# Tuning a minibinder against HisH

The starting design was an 83-residue minibinder set against HisH, a subunit of imidazole glycerol phosphate synthase from Gammaproteobacteria.

Target sequence: MVPHKQRWIRCRERELFDLIKACTQPVLGICLGMQLLGRRSEESNGVDLLGIIDEDVPKMTDFGLPLPHMGWNRVYPQAGNRLFQGIEDGAYFYFVHSYAMPVNPWTIAQCNYGEPFTAAVHKDNFYGVQFHPERSGAAGAKLLKNFLEM

Starting binder: MEFEDALELLLTIPKIFAESSDDDEEEEEYELSREGDVLTLRLGNSIFLAIFDGKYLLLMFADDNVMIDSAERLKEIFKKLKQ

Folding the sequences together gives this model.
């Protein structure tokens, strides 16, 4: 007998995914919340995500660099994106992660750690950042202000 | 999005990432708290945070052992920015 709670939770999970996808207000995912926007994560032996960004979230390649990628690193925004308005190219943000979305058509900022990876994404009303703006000083605060003013 | 939807979202997302674990922590204790537009869920060493008010939705996930006080830092920044 399938427990009633587990069956109900599965139905609610899909319903909640559809609800998020139907949101028209700005959405910002931070760290794992950004990864949630992707198609499928390799974390936990593979897990399907929201699929808003049609790109997987694989474990980062080990180029002799430690994982997790932890610490301050430079972020290189693409021109014209509102999320990074007033933030200089190569500004430092704080990272701590072992999985990363590859560079893809929805990437609005890149970071390098052995190879380039997506530091931020934007599709429609959905934004995501891999770094932690709440720990990234003035640049992080500016990014959050830009998001709230959208 | 209504408060109840945000609550269910916050309770659901951790299970997405725990499905393939050999961990049977579905009965693991969690702490859920609300402060205005901010929902915080603590589950083991992880913190899940949702901030919403109908104008936007923000979702953050952090490992509390690595990202000490991330939820509080985010709350403080948003409080200042909304003044």
């Amino acid at each position: 007998m399938v427990p009633h709670k587990q069956r109900w939770i599965r139905c609610r999970e899909r319903e909640l995914f559809d609800l998020i996808k139907a949101c028209t207000q700005p959405v910002l995912g931070i760290c794992l919340g950004m990864q949630l926007l992707g198609r499928r994560s390799e974390e936990s032996n593979g897990v399907d995500l929201l699929g808003i960004i049609d790109e997987d979230v694989p474990k980062m390649t080990d180029f002799g660099l430690p994982l997790p990628h932890m610490g301050w690193n430079r972020v290189y925004p693409q021109a014209g994106n509102r999320l990074f308005q007033g933030i200089e190219d190569g500004a430092y943000f704080y990272f701590v992660h072992s999985y990363a979305m590859p560079v893809n058509p929805w990437t609005i900022a890149q970071c390098n750690y052995g190879e380039p990876f997506t530091a931020a994404v934007h599709k429609d009303n959905f934004y995501g950042v891999q770094f932690h703006p709440e720990r990234s000083g003035a640049a992080g605060a500016k990014l959050l202000k830009n998001f709230l003013e959208m | 999005m209504e408060f109840e939807d945000a609550l269910e979202l916050l309770l659901t997302i951790p299970k997405i990432f725990a499905e393939s674990s050999d961990d049977d922590e579905e009965e693991e204790e969690y702490e859920l708290s609300r402060e205005g537009d901010v929902l915080t869920l603590r589950l083991g060493n992880s913190i899940f945070l949702a901030i919403f008010d109908g104008k936007y939705l923000l979702l953050m996930f952090a490992d509390d052992n690595v990202m000490i006080d991330s939820a509080e830092r985010l709350k403080e920044i948003f409080k200042k920015l909304k003044q």

Every structure here, and every gain, loss or lack of change in binding, was computed rather than measured.

The binder's fourth strand lay alongside a target strand, with Leu57 and Leu59 making backbone hydrogen bonds to target Pro26, Leu28 and Ile30. Its first helix rested against target Leu16, Leu19 and Ile20, and binder Glu8 formed a salt bridge with target Arg12. Its second helix ran from target Glu134 and Arg135 to the nonpolar Leu144 and Leu148. Just before that helix, binder Met67 nestled among target Tyr94, Val96, His132 and Arg135.

Each round began from the best design so far, called the parent, and every swap was made in the binder.

## Round 1

The predicted effect of changing valine 38 to isoleucine, leucine 58 to isoleucine and leucine 74 to phenylalanine was an improvement in binding. In the second helix, Phe74 kept the leucine's target neighbours, Ile30, Glu134 and Leu144, and its larger ring may have filled that space better. Position 58, on the fourth strand, traded target Leu28 and Ile30 for Phe147, while position 38, on the second strand, stayed out of the interface. No swap could be credited alone, and all three were carried forward.

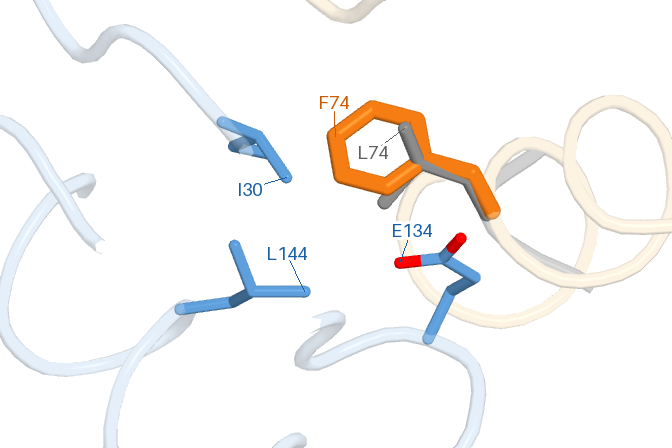
Leucine 74 to phenylalanine, with the old side chain gray, the new one orange and target Ile30, Glu134 and Leu144 blue. Throughout, dashed lines are the polar contacts of just the one model drawn; the description keeps to bonds found in a majority of the models.

## Round 2

With tyrosine 56 to isoleucine, leucine 57 to glutamine and leucine 59 to tryptophan, predicted affinity fell sharply. The binder shifted, and position 56 took over the backbone bonds that 57 had made to target Pro26 and Leu28, giving up its own hold on target Phe147 and Leu148. Trp59 touched target Ile30 and Glu134 but lacked the leucine's backbone bonds. The strand seemed to have slipped out of register, and the parent was kept.

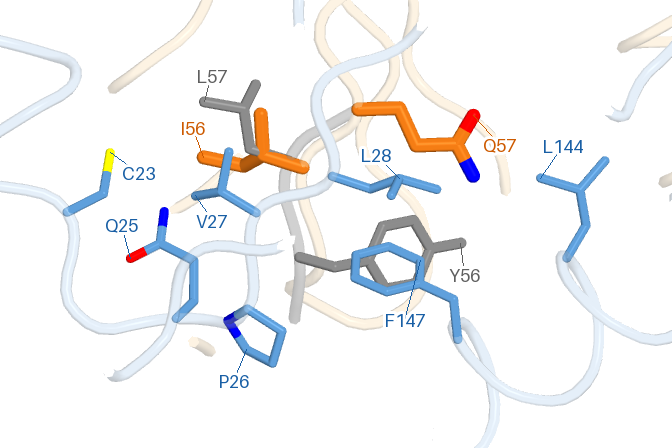
Tyrosine 56 to isoleucine and leucine 57 to glutamine, near target Pro26, Val27, Leu28 and Phe147.

## Round 3

Swapping leucine 59 to glutamine and methionine 67 to serine lowered the computed affinity. Gln59 still touched target Ile30, but its backbone pairing was gone and the binder had moved. The short Ser67 lost the methionine's contacts with target Tyr94, Val96, His132 and Arg135. Either exchange of a nonpolar side chain for a polar one could have been responsible, and neither was retained.

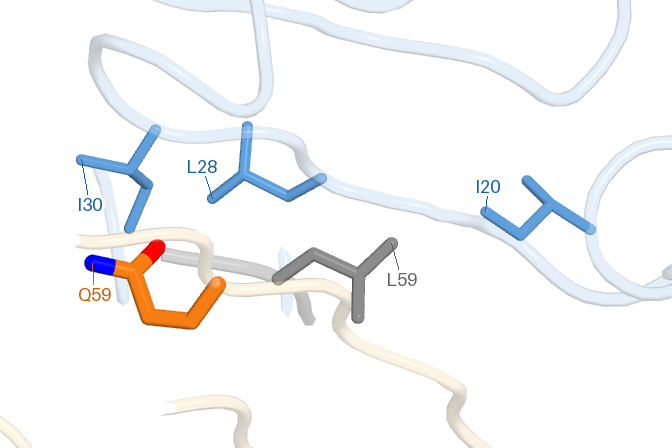
Leucine 59 to glutamine, beside target Ile20, Leu28 and Ile30.

## Round 4

Arginine 73 to glutamate was predicted to be neutral for binding. In the parent, this second-helix arginine lay against target Glu134 and close to the like charge of target Arg135. Glutamate made a salt bridge with Arg135 but no longer touched Glu134. With opposite charges side by side on the target, either sign may bring both attraction and repulsion. Arginine stayed.

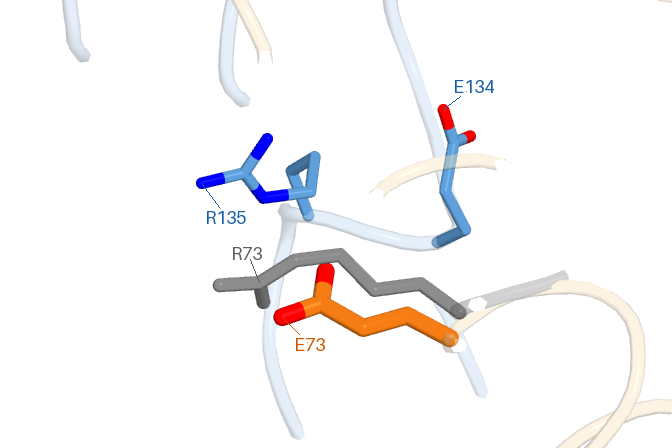
Arginine 73 to glutamate, with target Glu134 and Arg135.

## Round 5

When phenylalanine 17 was changed to tyrosine, modelled binding held about steady. In this comparison the parent's ring, on the first helix, lay against target Arg7, although the starting model had placed it by target Leu32 and Leu49. Tyrosine only grazed target Arg7 and Trp8, with no evident partner for its hydroxyl. The placement of this residue looked uncertain, and the parent stood.

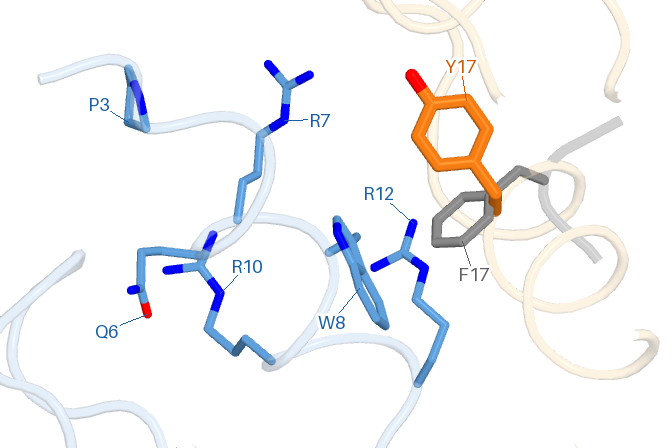
Phenylalanine 17 to tyrosine, with target residues including Arg7 and Trp8.

## Round 6

Judged against the parent, isoleucine 77 to leucine improved predicted binding. This second-helix side chain kept target Ala141 and exchanged target Glu134 for Leu144. Leucine branches farther from the backbone, which probably suited that nonpolar patch, and it is generally more comfortable in a helix. Binder Ser70 also gained a hydrogen bond to target Arg135. This variant became the parent.

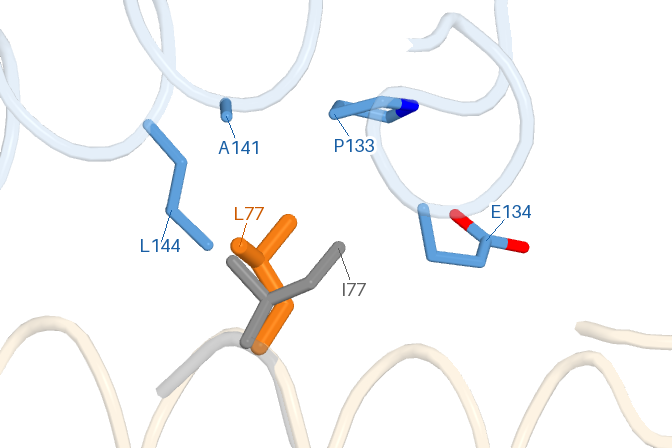
Isoleucine 77 to leucine, among target Pro133, Glu134, Ala141 and Leu144.

## Round 7

The variant with phenylalanine 17 to methionine and leucine 59 to isoleucine had lower computed affinity. Met17 lost the ring's contacts with target Leu32, Leu36 and Leu49, along with a backbone hydrogen bond to target Ser44. Ile59 preserved the strand pairing, though farther along binder Ile68 lost its backbone bond to target Arg135. The cost could have come from the missing ring, the altered branching on the strand, or both. The pair was dropped.

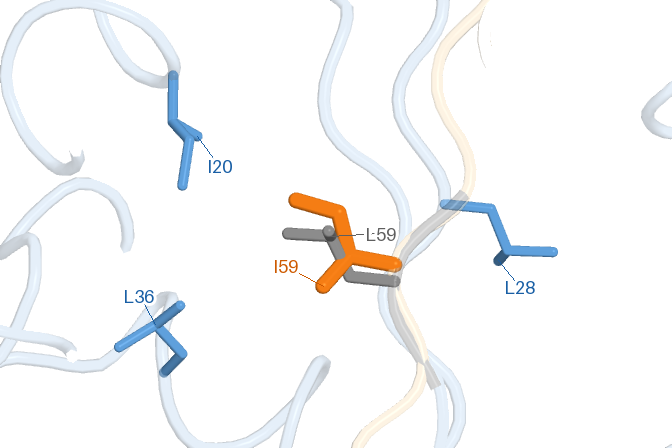
Leucine 59 to isoleucine, near target Ile20, Leu28 and Leu36.

## Round 8

Aspartate 5 to methionine left predicted affinity essentially unchanged. Near the start of the first helix, the aspartate had only brushed target Leu19, whereas methionine settled against it. A nonpolar contact at the rim of the interface may bury too little to matter, and the swap was not kept.

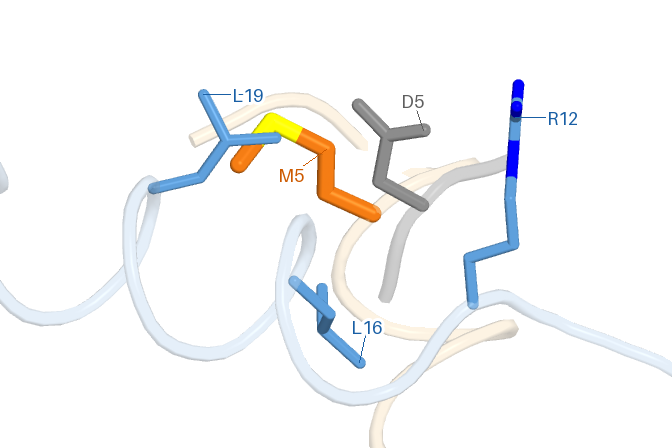
Aspartate 5 to methionine, alongside target Arg12, Leu16 and Leu19.

## Round 9

Together, isoleucine 16 to methionine, phenylalanine 17 to alanine and methionine 60 to leucine were computed to be neutral for binding. Binder position 16 left target Phe17 and just skimmed target Ile9, while Ala17 made no lasting contact. On the fourth strand, Leu60 kept target Ile30 but lost Glu134. New backbone bonds from binder Phe61 to target Ile30 and Leu32 may have offset these losses. The binder's ring at 17 was thus dispensable in this combination, but the parent remained.

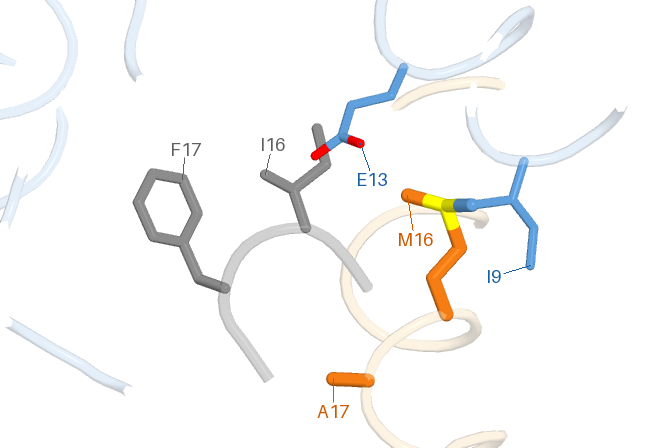
Isoleucine 16 to methionine and phenylalanine 17 to alanine, with the old binder laid onto the new pose near target Ile9 and Glu13.

## Round 10

With lysine 15 to methionine and isoleucine 68 to asparagine, the modelled grip on the target stayed much the same. Met15, in the first helix, met target Ile9 more fully than lysine had and made a backbone hydrogen bond to target Arg10, while binder Phe17 lost target Leu36. Asn68 kept the isoleucine's bond to target Arg135, plausibly because a backbone bond asks little of the side chain. Neither swap went forward.

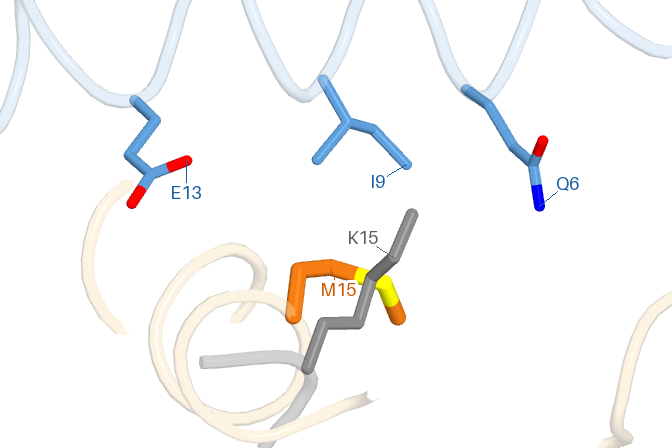
Lysine 15 to methionine, near target Gln6, Ile9 and Glu13.

## Round 11

The predicted effect of lysine 15 to serine and phenylalanine 17 to tryptophan was neutral. Serine, like lysine, scarcely reached target Ile9. Trp17 kept the phenylalanine's contacts with target Leu32, Leu36, Ser44 and Leu49 and added Glu43. The site apparently had room for a larger ring without rewarding it, so the parent was unchanged.

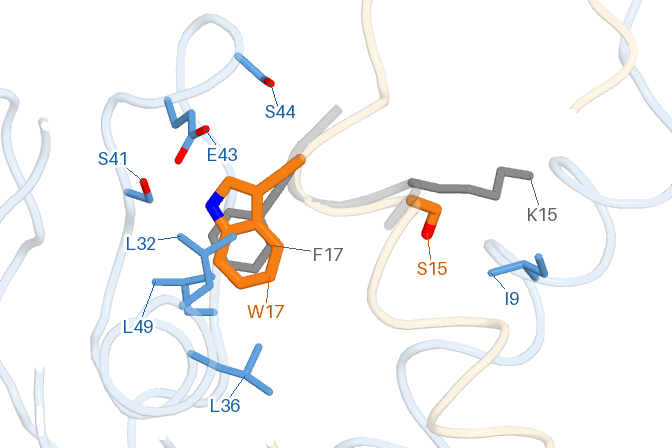
Phenylalanine 17 to tryptophan and lysine 15 to serine, with target Ile9, Leu32, Leu36, Glu43 and Leu49.

## Round 12

The isoleucine 16 to lysine variant maintained the parent's computed affinity. Lysine kept the contact with target Phe17, reached target Val47, formed a salt bridge with target Glu13 and hydrogen-bonded to the backbone of target Asp48. The cost of taking water away from a charged group may have cancelled these gains. Isoleucine was retained.

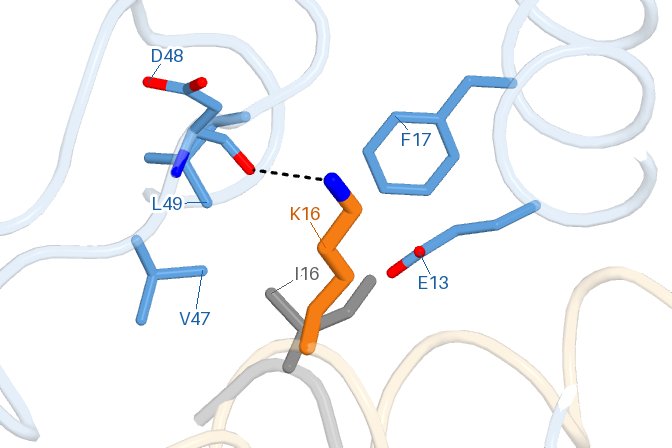
Isoleucine 16 to lysine, among target Glu13, Phe17, Val47 and Asp48.

## Round 13

Swapping isoleucine 16 to methionine and aspartate 63 to arginine raised predicted affinity. Met16 kept target Phe17 and extended to Glu13 and Val47, much as lysine had, but with no charge to desolvate. On the fourth strand, Asp63 had made no persistent contact, whereas Arg63 lay against target Leu32 and formed a salt bridge with target Glu43. Both changes made chemical sense, but neither was tested alone. The two entered the new parent.

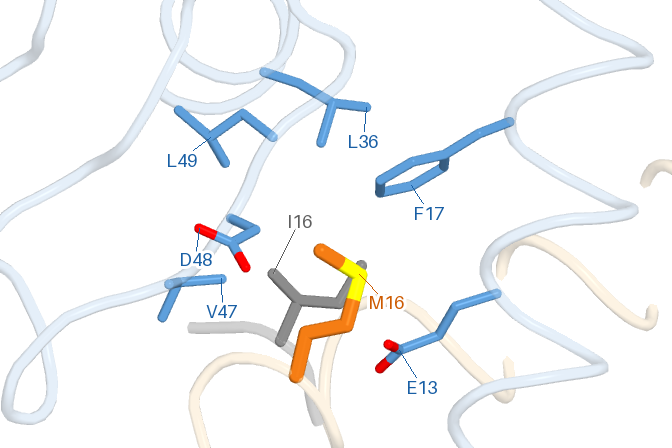
Isoleucine 16 to methionine, with target Glu13, Phe17, Leu36 and Val47.

## Round 14

Serine 70 to aspartate was expected to be about neutral for binding. Early in the second helix, serine had hydrogen-bonded to target Glu134 and Arg135. Aspartate lost those bonds and put a negative charge beside Glu134, while binder Met67 let go of target Val96 and His132. The contacts did not explain why so little changed. Serine stayed in place.

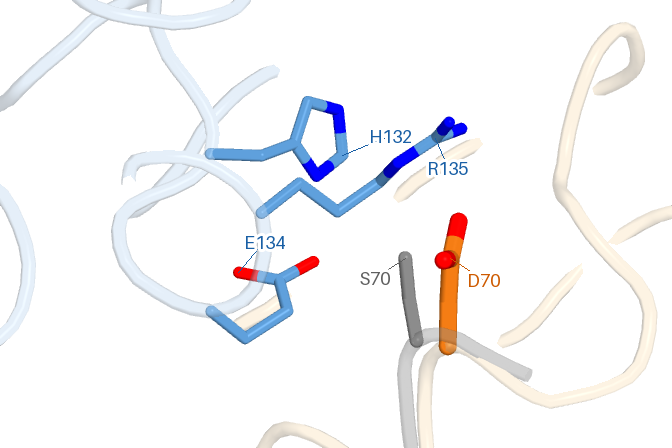
Serine 70 to aspartate, beside target His132, Glu134 and Arg135.

## Round 15

When leucine 9 to methionine, methionine 16 to lysine and aspartate 22 to asparagine were applied, modelled binding weakened greatly. Position 9 moved from target Ile20 to Glu15, Leu16 and Leu19, and binder Ile13 traded target Leu36 for Leu16, suggesting that the first helix sat differently. Loop position 22 remained clear of the target. Lys16 made the same contacts as in round 12, where it was tolerated, which cast suspicion on Met9. Here, however, lysine replaced methionine in a different parent, so the blame could not be assigned. All three were discarded.

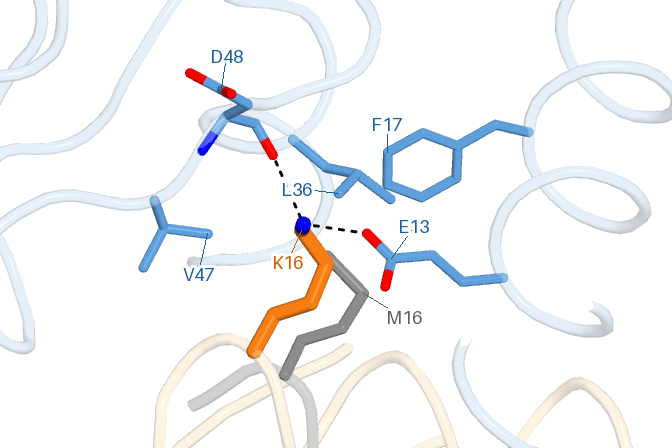
Methionine 16 to lysine, near target Glu13, Phe17, Val47 and Asp48.

## Round 16

Judged against the parent, aspartate 5 to asparagine and aspartate 23 to glutamate had a neutral effect on predicted binding. Asn5 touched target Leu19 as aspartate had, again suggesting that charge mattered little there. Loop position 23 did not engage the target in either form. The parent was kept.

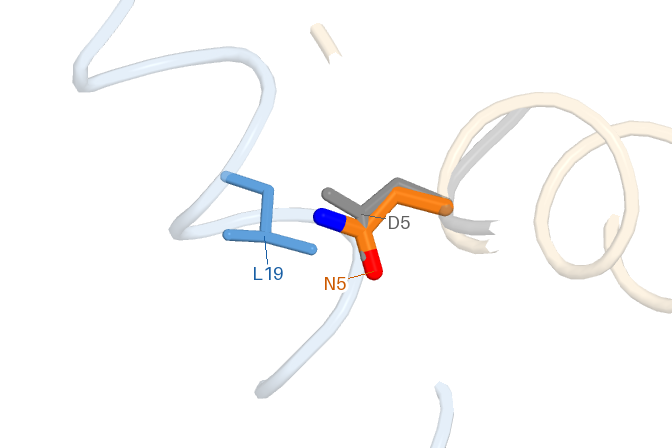
Aspartate 5 to asparagine, next to target Leu19.

## Round 17

With aspartate 23 to glutamate alone, computed affinity was maintained. The longer side chain carried the same charge and still found no steady partner on the target, in keeping with the previous round. The swap was not adopted.

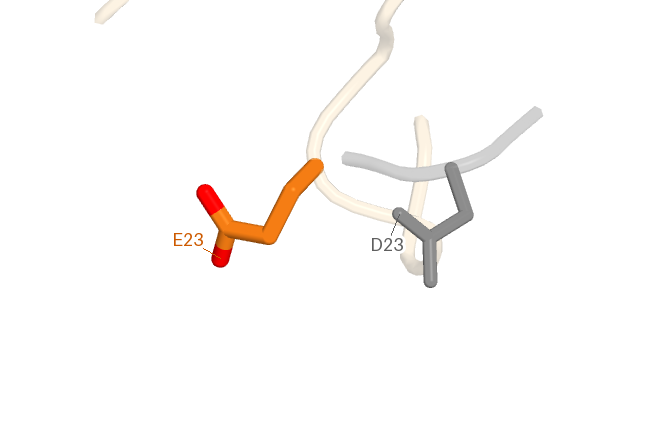
Aspartate 23 to glutamate, with the old binder laid onto the new pose and no target residue close enough to draw.

## The final design

The best design was the one from round 13: MEFEDALELLLTIPKMFAESSDDDEEEEEYELSREGDILTLRLGNSIFLAIFDGKYLILMFARDNVMIDSAERFKELFKKLKQ

It carried isoleucine 16 to methionine, valine 38 to isoleucine, leucine 58 to isoleucine, aspartate 63 to arginine, leucine 74 to phenylalanine and isoleucine 77 to leucine. It was predicted to bind far better than the starting design, and its interface was modelled with confidence.

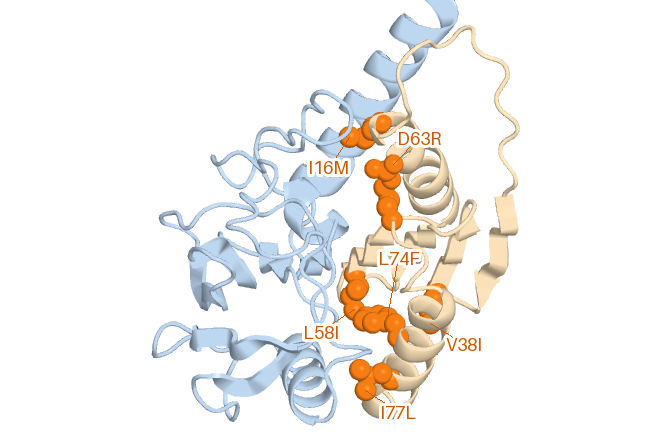
The whole final complex, with the target pale blue, the binder pale orange and the side chains that differ from the start as orange spheres.

## What this target wants

The predictions favored a binder strand held in register, with positions 57, 59 and 61 pairing with the target backbone from Pro26 to Leu32. Nonpolar side chains suited this stretch, flanked by Tyr56 against target Phe147 and Leu148 and by Met67 against target Val96 and His132. Every variant that replaced binder Leu59 fared worse, though always in company with other swaps.

On the binder's second helix, the models preferred well-fitted hydrophobic residues at 74, 77, 78 and 81, facing target Ile30, Ala141, Leu144 and Leu148. Leucine at 77 was the only gain traced to a single swap. On the first helix, the best design kept Leu9 against target Ile20 and Ile13 against target Leu36. A long, uncharged side chain at binder position 16 was favored together with an arginine at 63 reaching target Glu43. An aromatic ring suited binder position 17, though it was not always needed.

The predictions argued against combinations that put polar or very bulky residues into the pairing strand or unseat the first helix. They gave no clear reward for extra contact at binder positions 5 and 15, a larger ring at 17, or new salt bridges from 16 and 73.